Biochemist: The target is the transposase IS110-like N-terminal domain-containing protein from Cytophagales, possibly just one domain of it: MSITTLLKYVVGIDIAKDSFVACFGSLDAHQRVRSSKPATFANDLPGFAALLRWVTAQCTATAPLWFVVEATGVYYEELAYFLADQQQQLSVLLPNKVKHFAQSTEQKSKTDQLDARLLCRLGLERALPAWAPPTPALRRLRVLERERQVPPSRGHG

The starting binder is: DEEDRAFIRFLELMNELAETRPDLTDEEAVEEFKKIRKEAKLKGSMQNYLNFFMRFWRFAKAQ

Here is the predicted structure of the unmutated complex.
Amino acid sequence: MSITTLLKYVVGIDIAKDSFVACFGSLDAHQRVRSSKPATFANDLPGFAALLRWVTAQCTATAPLWFVVEATGVYYEELAYFLADQQQQLSVLLPNKVKHFAQSTEQKSKTDQLDARLLCRLGLERALPAWAPPTPALRRLRVLERERQVPPSRGHG
Amino acid sequence: DEEDRAFIRFLELMNELAETRPDLTDEEAVEEFKKIRKEAKLKGSMQNYLNFFMRFWRFAKAQ
Repeated sequence: MSITTLLKYVVGIDIAKDSFVACFGSLDAHQRVRSSKPATFANDLPGFAALLRWVTAQCTATAPLWFVVEATGVYYEELAYFLADQQQQLSVLLPNKVKHFAQSTEQKSKTDQLDARLLCRLGLERALPAWAPPTPALRRLRVLERERQVPPSRGHG
Repeated sequence: DEEDRAFIRFLELMNELAETRPDLTDEEAVEEFKKIRKEAKLKGSMQNYLNFFMRFWRFAKAQ
């Protein structure tokens, strides 16, 4: 009888404006990779909770867990802050880095499901740096800058 | 939905525990986890939620 040690879990996440696609994968001591069928979640607090419930149901061992997202615009930020607040390990990758990895694997087509699987694979194959949220001051500057550029107006008179 | 709200409540309670009781041993934290799970009315595998909680707890204490 043999016992296979699980080394880590990874969740690859491809973010869009109103939703995101997640792929759950694992790596064992024999270098075997298993991955889930991708799932789609709303890009809001209920969707973040649903994501964590979905992940929790699949993490049946105590191995480390990493989240990997691609920074497509600013839409990843709320999820990233939520994960950081929940003490989850997260890496945020620039599209340039994901593109280079895809090229090394000869990945040519890009869909949300393929991108989440690619990010999951990247996290399973590489050690990635942890993402740290910006300081409170930097977050306030980004919010104020966004509001100054396109402020809403109620007095069109 | 009801299960998402219960899980959000669970997250709130475990974060509160980490903030207010960083002194707890892992064994004491497990006992607090059981109370939190019941209070939030969390359904599903106790073991899976315990694994999630302990992963959270270890990182919160290591910081």

Structural biologist: All structures and binding effects here are computed predictions, not experimental findings.

Biochemist: With the starting binder as the template, is N48W likely to harm binding?

Structural biologist: Yes, likely very harmful. N48, on the binder's third helix, hydrogen-bonds to the backbone of target T56 and A57. With tryptophan, no reliable complex emerges, perhaps because its double ring is too bulky here.

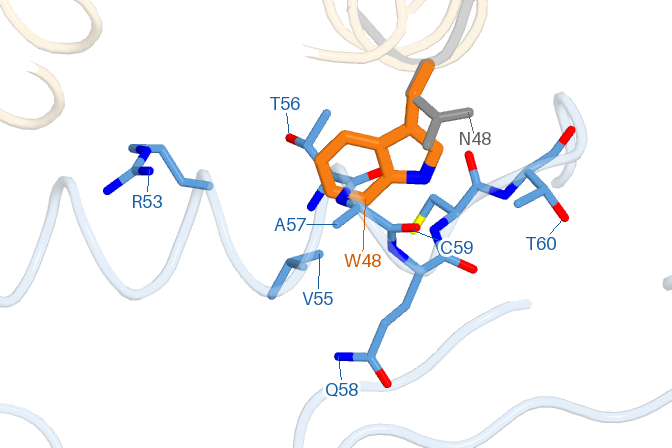
N48W near target T56 and A57, with the old side chain gray, the new one orange and target residues blue, as in every close-up. The close-ups each come from a single predicted structure, whose polar contacts are dashed; the text follows the consensus of the predictions, so the two can differ.

Biochemist: Are F52M and F56E together likely to make the binder stickier?

Structural biologist: No, likely far less sticky. Binder F52 rests against target L52, and binder F56 against target Q86 and Q87. The mutant has no dependable placement. Losing both rings and introducing a charge may undermine this surface.

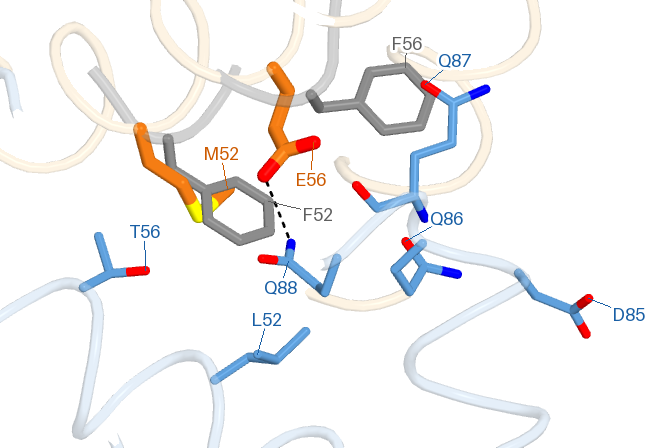
F52M and F56E near target L52, Q86 and Q87.

Biochemist: Is predicted binding better after E3R, or not?

Structural biologist: Not better; about unchanged. Binder E3, on the first helix, forms a salt bridge with target R53. Arginine still touches R53 despite their like charges, so that bridge seems dispensable.

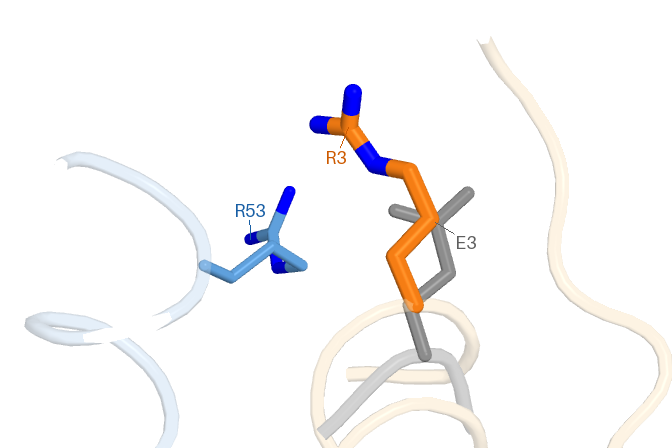
E3R beside target R53.

Biochemist: I need a binder at least as good as the template. Is F52L with F56E predicted to clear that bar?

Structural biologist: No, it falls far short. The contacts with target L52, Q86 and Q87 give way to an uncertain pose. Both mutants containing F56E fare badly, which casts suspicion on it, but each also removes F52.

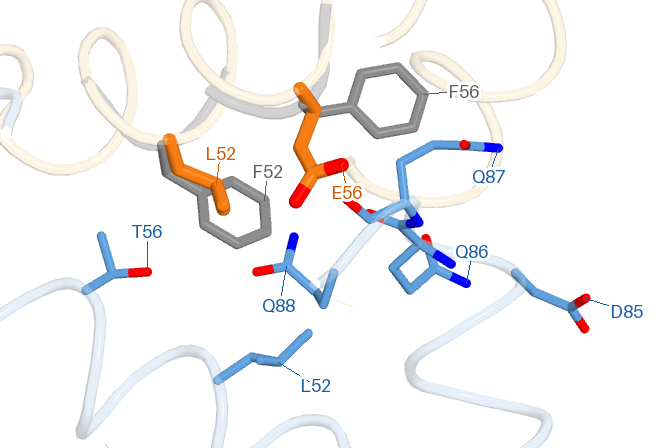
F52L and F56E near target L52, Q86 and Q87.

Biochemist: Are F56Q and A60G likely to be harmful?

Structural biologist: Yes, likely severely so. Binder F56 and A60 both touch target Q87, and the mutant cannot be placed reliably. Glutamine lacks the ring's broad face and glycine can loosen a helix, so either might be responsible.

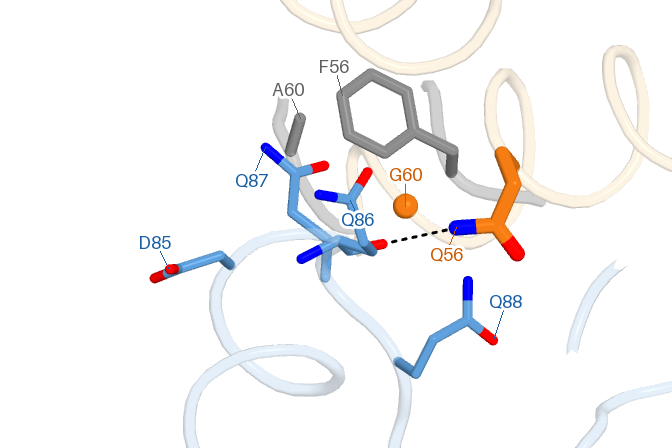
F56Q and A60G near target Q86 and Q87.

Biochemist: Would you expect E3M with Y49F to be stickier?

Structural biologist: No, likely about the same. Methionine gives up the salt bridge and only grazes target R53. Phenylalanine leans on target T56 as tyrosine does, suggesting the hydroxyl is unnecessary.

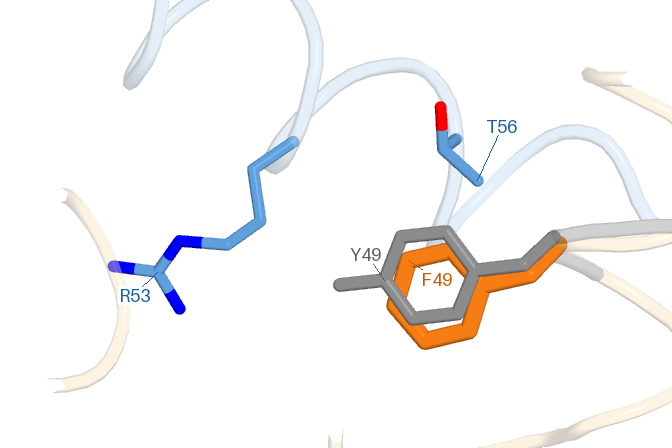
Y49F with target R53 and T56.

Biochemist: Does predicted binding improve with N51Q and Q63L?

Structural biologist: No, it's worse. Binder N51 hydrogen-bonds to the backbone of target T60, whereas the longer glutamine bonds to T62. The binder's last residue, 63, brushes target Q87 either way. The switched bond may be the cost, though it isn't isolated.

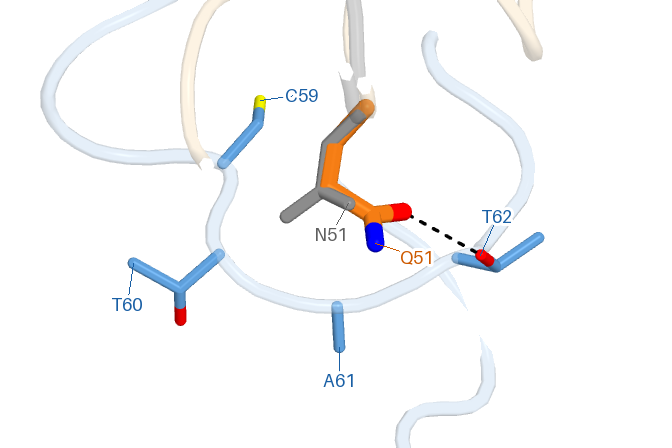
N51Q near target T60 and T62.

Biochemist: Is L11A with Y49W expected to match the template?

Structural biologist: No, it falls far below. Binder L11 nestles against target L52, F82 and Q86, while binder Y49 meets T56. The mutant yields no credible pose. Alanine may leave a hydrophobic cavity, or tryptophan may crowd its neighbours.

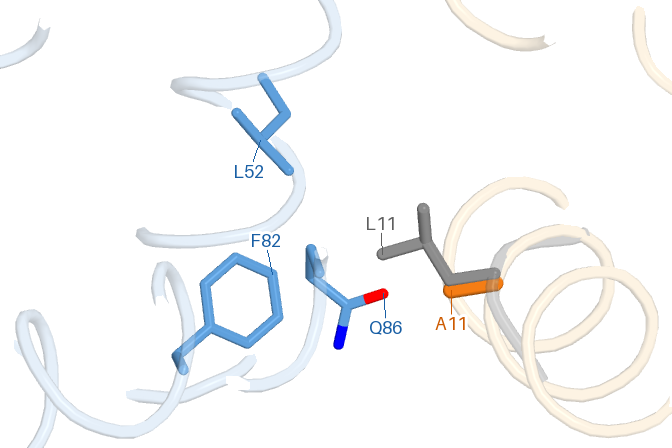
L11A near target L52, F82 and Q86.

Biochemist: Is Q63Y likely to hurt binding?

Structural biologist: Yes, likely harmful. Glutamine hardly reaches target Q87, while tyrosine lies against target P136 and R139 and hydrogen-bonds to R139. Those added contacts don't explain the decline.

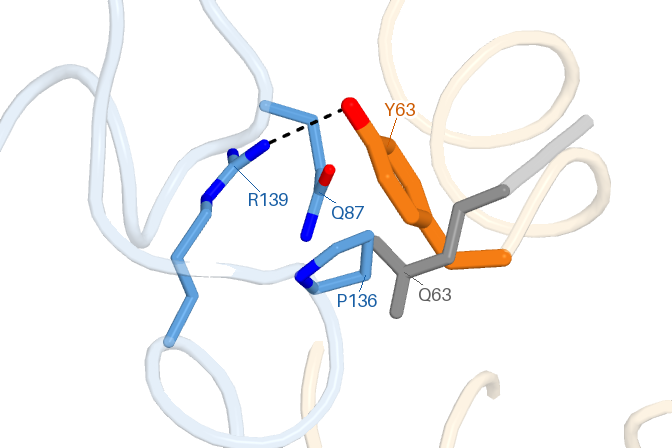
Q63Y with target Q87, P136 and R139.

Biochemist: Is F7Q likely to make it stickier?

Structural biologist: No, likely much less sticky. Binder F7 covers target A49, L52 and R53, and with glutamine the pose becomes uncertain. A polar amide probably suits this largely greasy patch poorly.

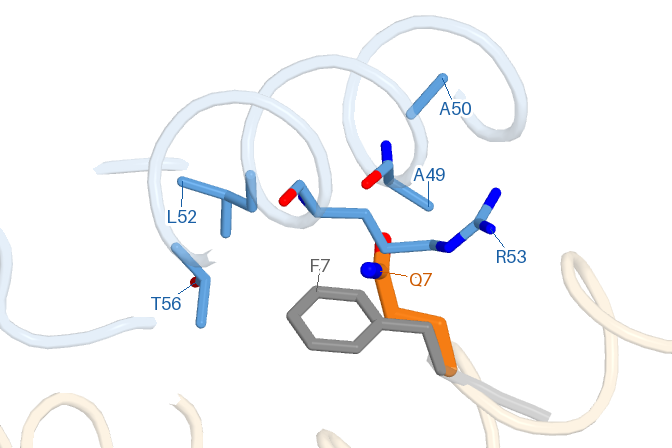
F7Q near target A49, L52 and R53.

Biochemist: Is modelled binding better after F7T and L11F, or not?

Structural biologist: Not; it's much worse. Both binder positions normally meet target L52, and no convincing complex remains. Threonine may be too short and polar, or phenylalanine too large for leucine's place.

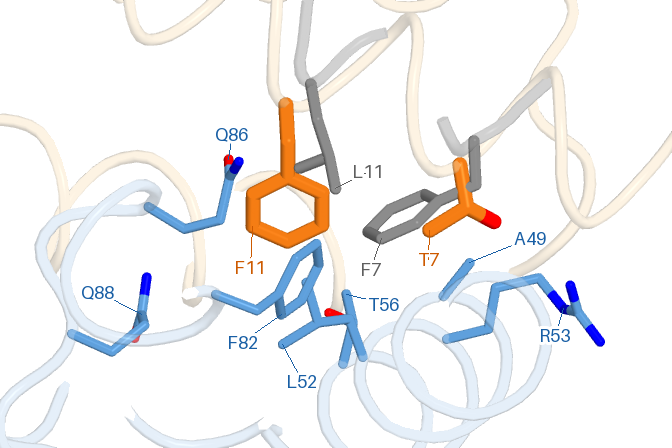
F7T and L11F near target A49, L52, F82 and Q86.

Biochemist: Do E12R and F59R together meet the template's standard in the predictions?

Structural biologist: Yes, and far surpass it. Binder R59 keeps phenylalanine's contacts with target Q87 and Q89 and adds a hydrogen bond to the Q87 backbone. Arginine's long stem and polar tip plausibly suit this glutamine-rich loop. Binder residue 12 has no steady target contact before or after, but could contribute indirectly. This mutant becomes the template.

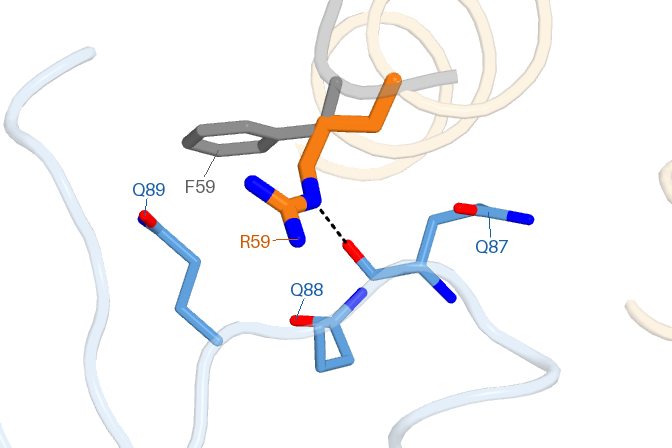
F59R beside target Q87, Q88 and Q89.

Biochemist: Are F52Y and R55Y likely to damage binding?

Structural biologist: Yes, likely badly. Binder Y52 gains a hydrogen bond to target Q88 but leaves target L52. Binder Y55 trades arginine's bonds to the target's A61 and A63 backbone for bonds to L65 and Q89. Binder N48 also loses its bond to target T56. The new contacts apparently cannot replace the old.

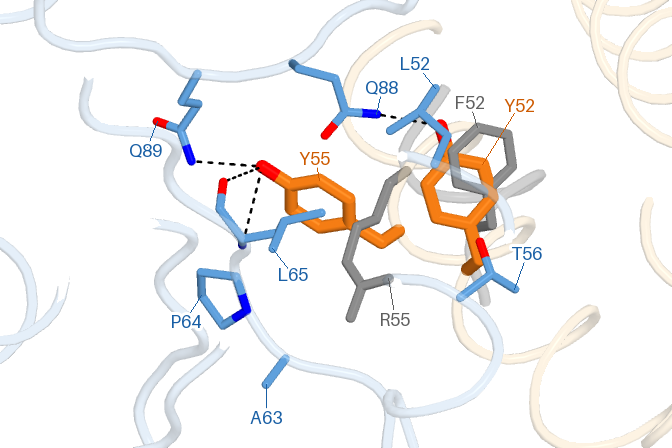
F52Y and R55Y among target L52, A63, L65, Q88 and Q89.

Biochemist: Are E3D and A60F likely to make the binder stickier?

Structural biologist: Yes, likely stickier. Binder residue 3 still touches target R53, and binder residue 60 still touches target Q87. Phenylalanine may offer more surface than alanine, but the unchanged partners don't settle which substitution helps. Both enter the template.

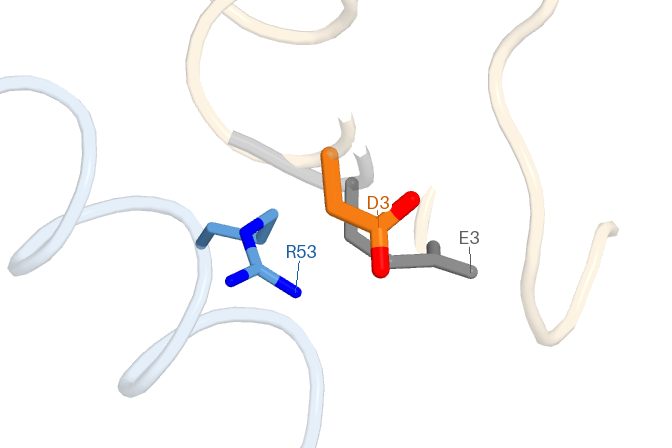
E3D beside target R53.

Biochemist: Is predicted binding better with D4F and R59S?

Structural biologist: No, far worse. These remove binder D4's salt bridge to target R53 and binder R59's hydrogen bonds to target Q87 and Q89, leaving no trustworthy pose. Serine may be too short to reach that loop, though D4F could also be responsible.

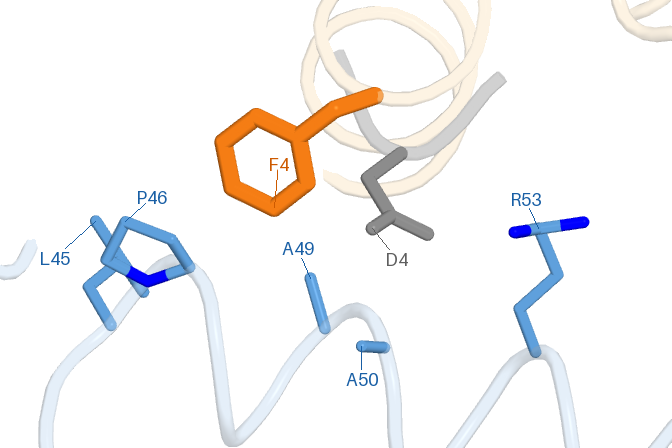
D4F near target P46, A50 and R53.

Biochemist: Is F7M expected to be at least as good as the template?

Structural biologist: Yes, and it surpasses it. Methionine covers target A49, L52 and R53 just as phenylalanine does. Meanwhile binder D3 gains a salt bridge to R53, and binder I8 and L11 pick up contacts with target L45 and L52, respectively. A flexible hydrophobic side chain may let the first helix settle more snugly. The template now includes F7M.

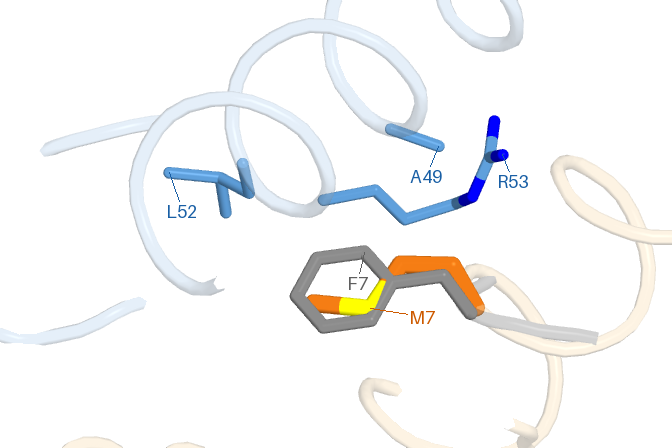
F7M against target A49, L52 and R53.

Biochemist: Are N48Q and R59H likely to be harmful?

Structural biologist: No, likely neutral. Binder Q48 keeps the backbone bonds to target T56 and A57 and adds one to C59. Binder H59 hydrogen-bonds to target Q87 but loses Q89. Each may be tolerated, or their effects may cancel. The template stays.

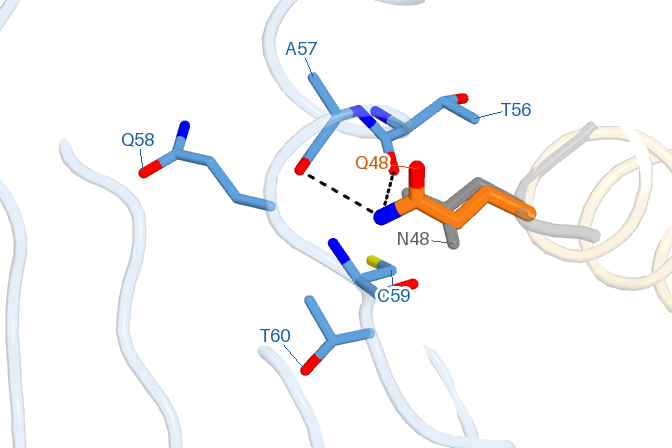
N48Q near target T56, A57 and C59.

Biochemist: Would D1N with D4E be expected to stick better?

Structural biologist: No, likely about unchanged. Binder residue 1 loses a marginal contact with target R53. Binder E4 rests against target P46 and A50 without aspartate's salt bridge to R53, so that bridge also looks optional.

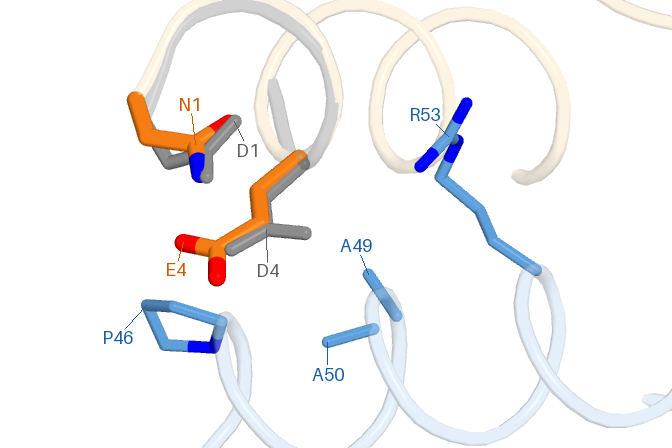
D1N and D4E with target P46, A50 and R53.

Biochemist: Is predicted binding better after N48F and F60Y, or not?

Structural biologist: Not better; much the same. Binder F48 replaces the backbone hydrogen bonds with packing against target T56, A57 and T60, while binder Y60 keeps the contact with target Q87. That suggests tryptophan's trouble at 48 is its size or shape, more than the lost bonds.

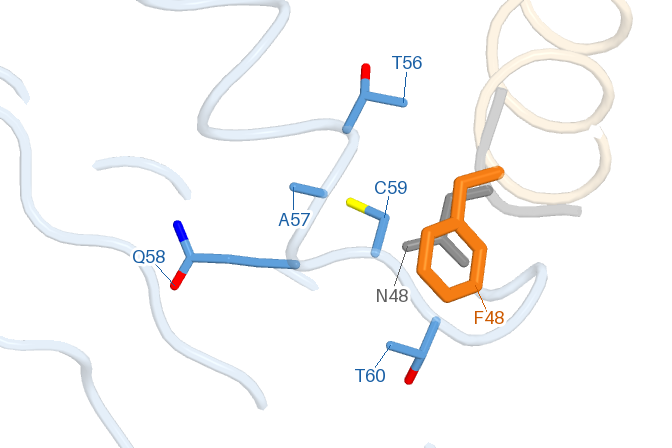
N48F near target T56, A57 and T60.

Biochemist: Which design comes out best overall?

Structural biologist: The template carrying E3D, F7M, E12R, F59R and A60F, which has a confidently modelled interface and is predicted to bind far better than the start: DEDDRAMIRFLRLMNELAETRPDLTDEEAVEEFKKIRKEAKLKGSMQNYLNFFMRFWRRFKAQ

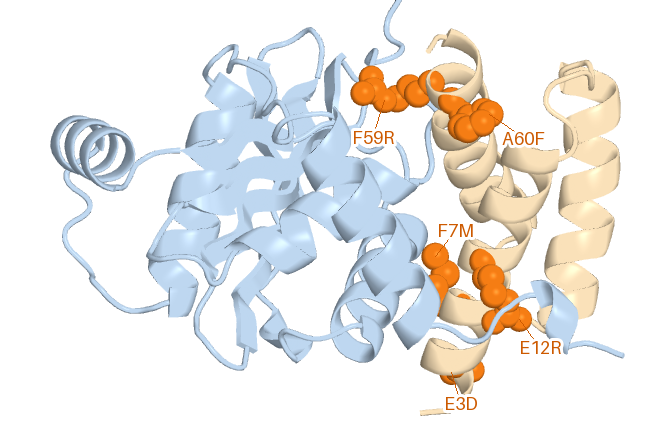
The final complex, with the target pale blue, the binder pale orange and side chains that differ from the start as orange spheres.

Biochemist: What does this target want from a binder?

Structural biologist: The predictions favor hydrophobic side chains at binder positions 7, 8, 11 and 52, covering target L45, A49, L52 and F82, with methionine preferred at 7. Along target Q86 to Q89, they favor rings at binder 56 and 60 and a hydrogen-bonding arginine, or possibly histidine, at 59. Binder N51 and R55, which bond to the target's T60 to A63 loop in the starting design, seem worth keeping. Apart from position 7, these preferences rest on paired substitutions or on contacts alone.

Binder positions 3 and 48 are more forgiving, and neither salt bridge to target R53 appears essential on its own. The predictions argue against polar residues at binder 7, tryptophan at 48 and tyrosine at 63, and less certainly against resizing L11 or replacing F52 and F56.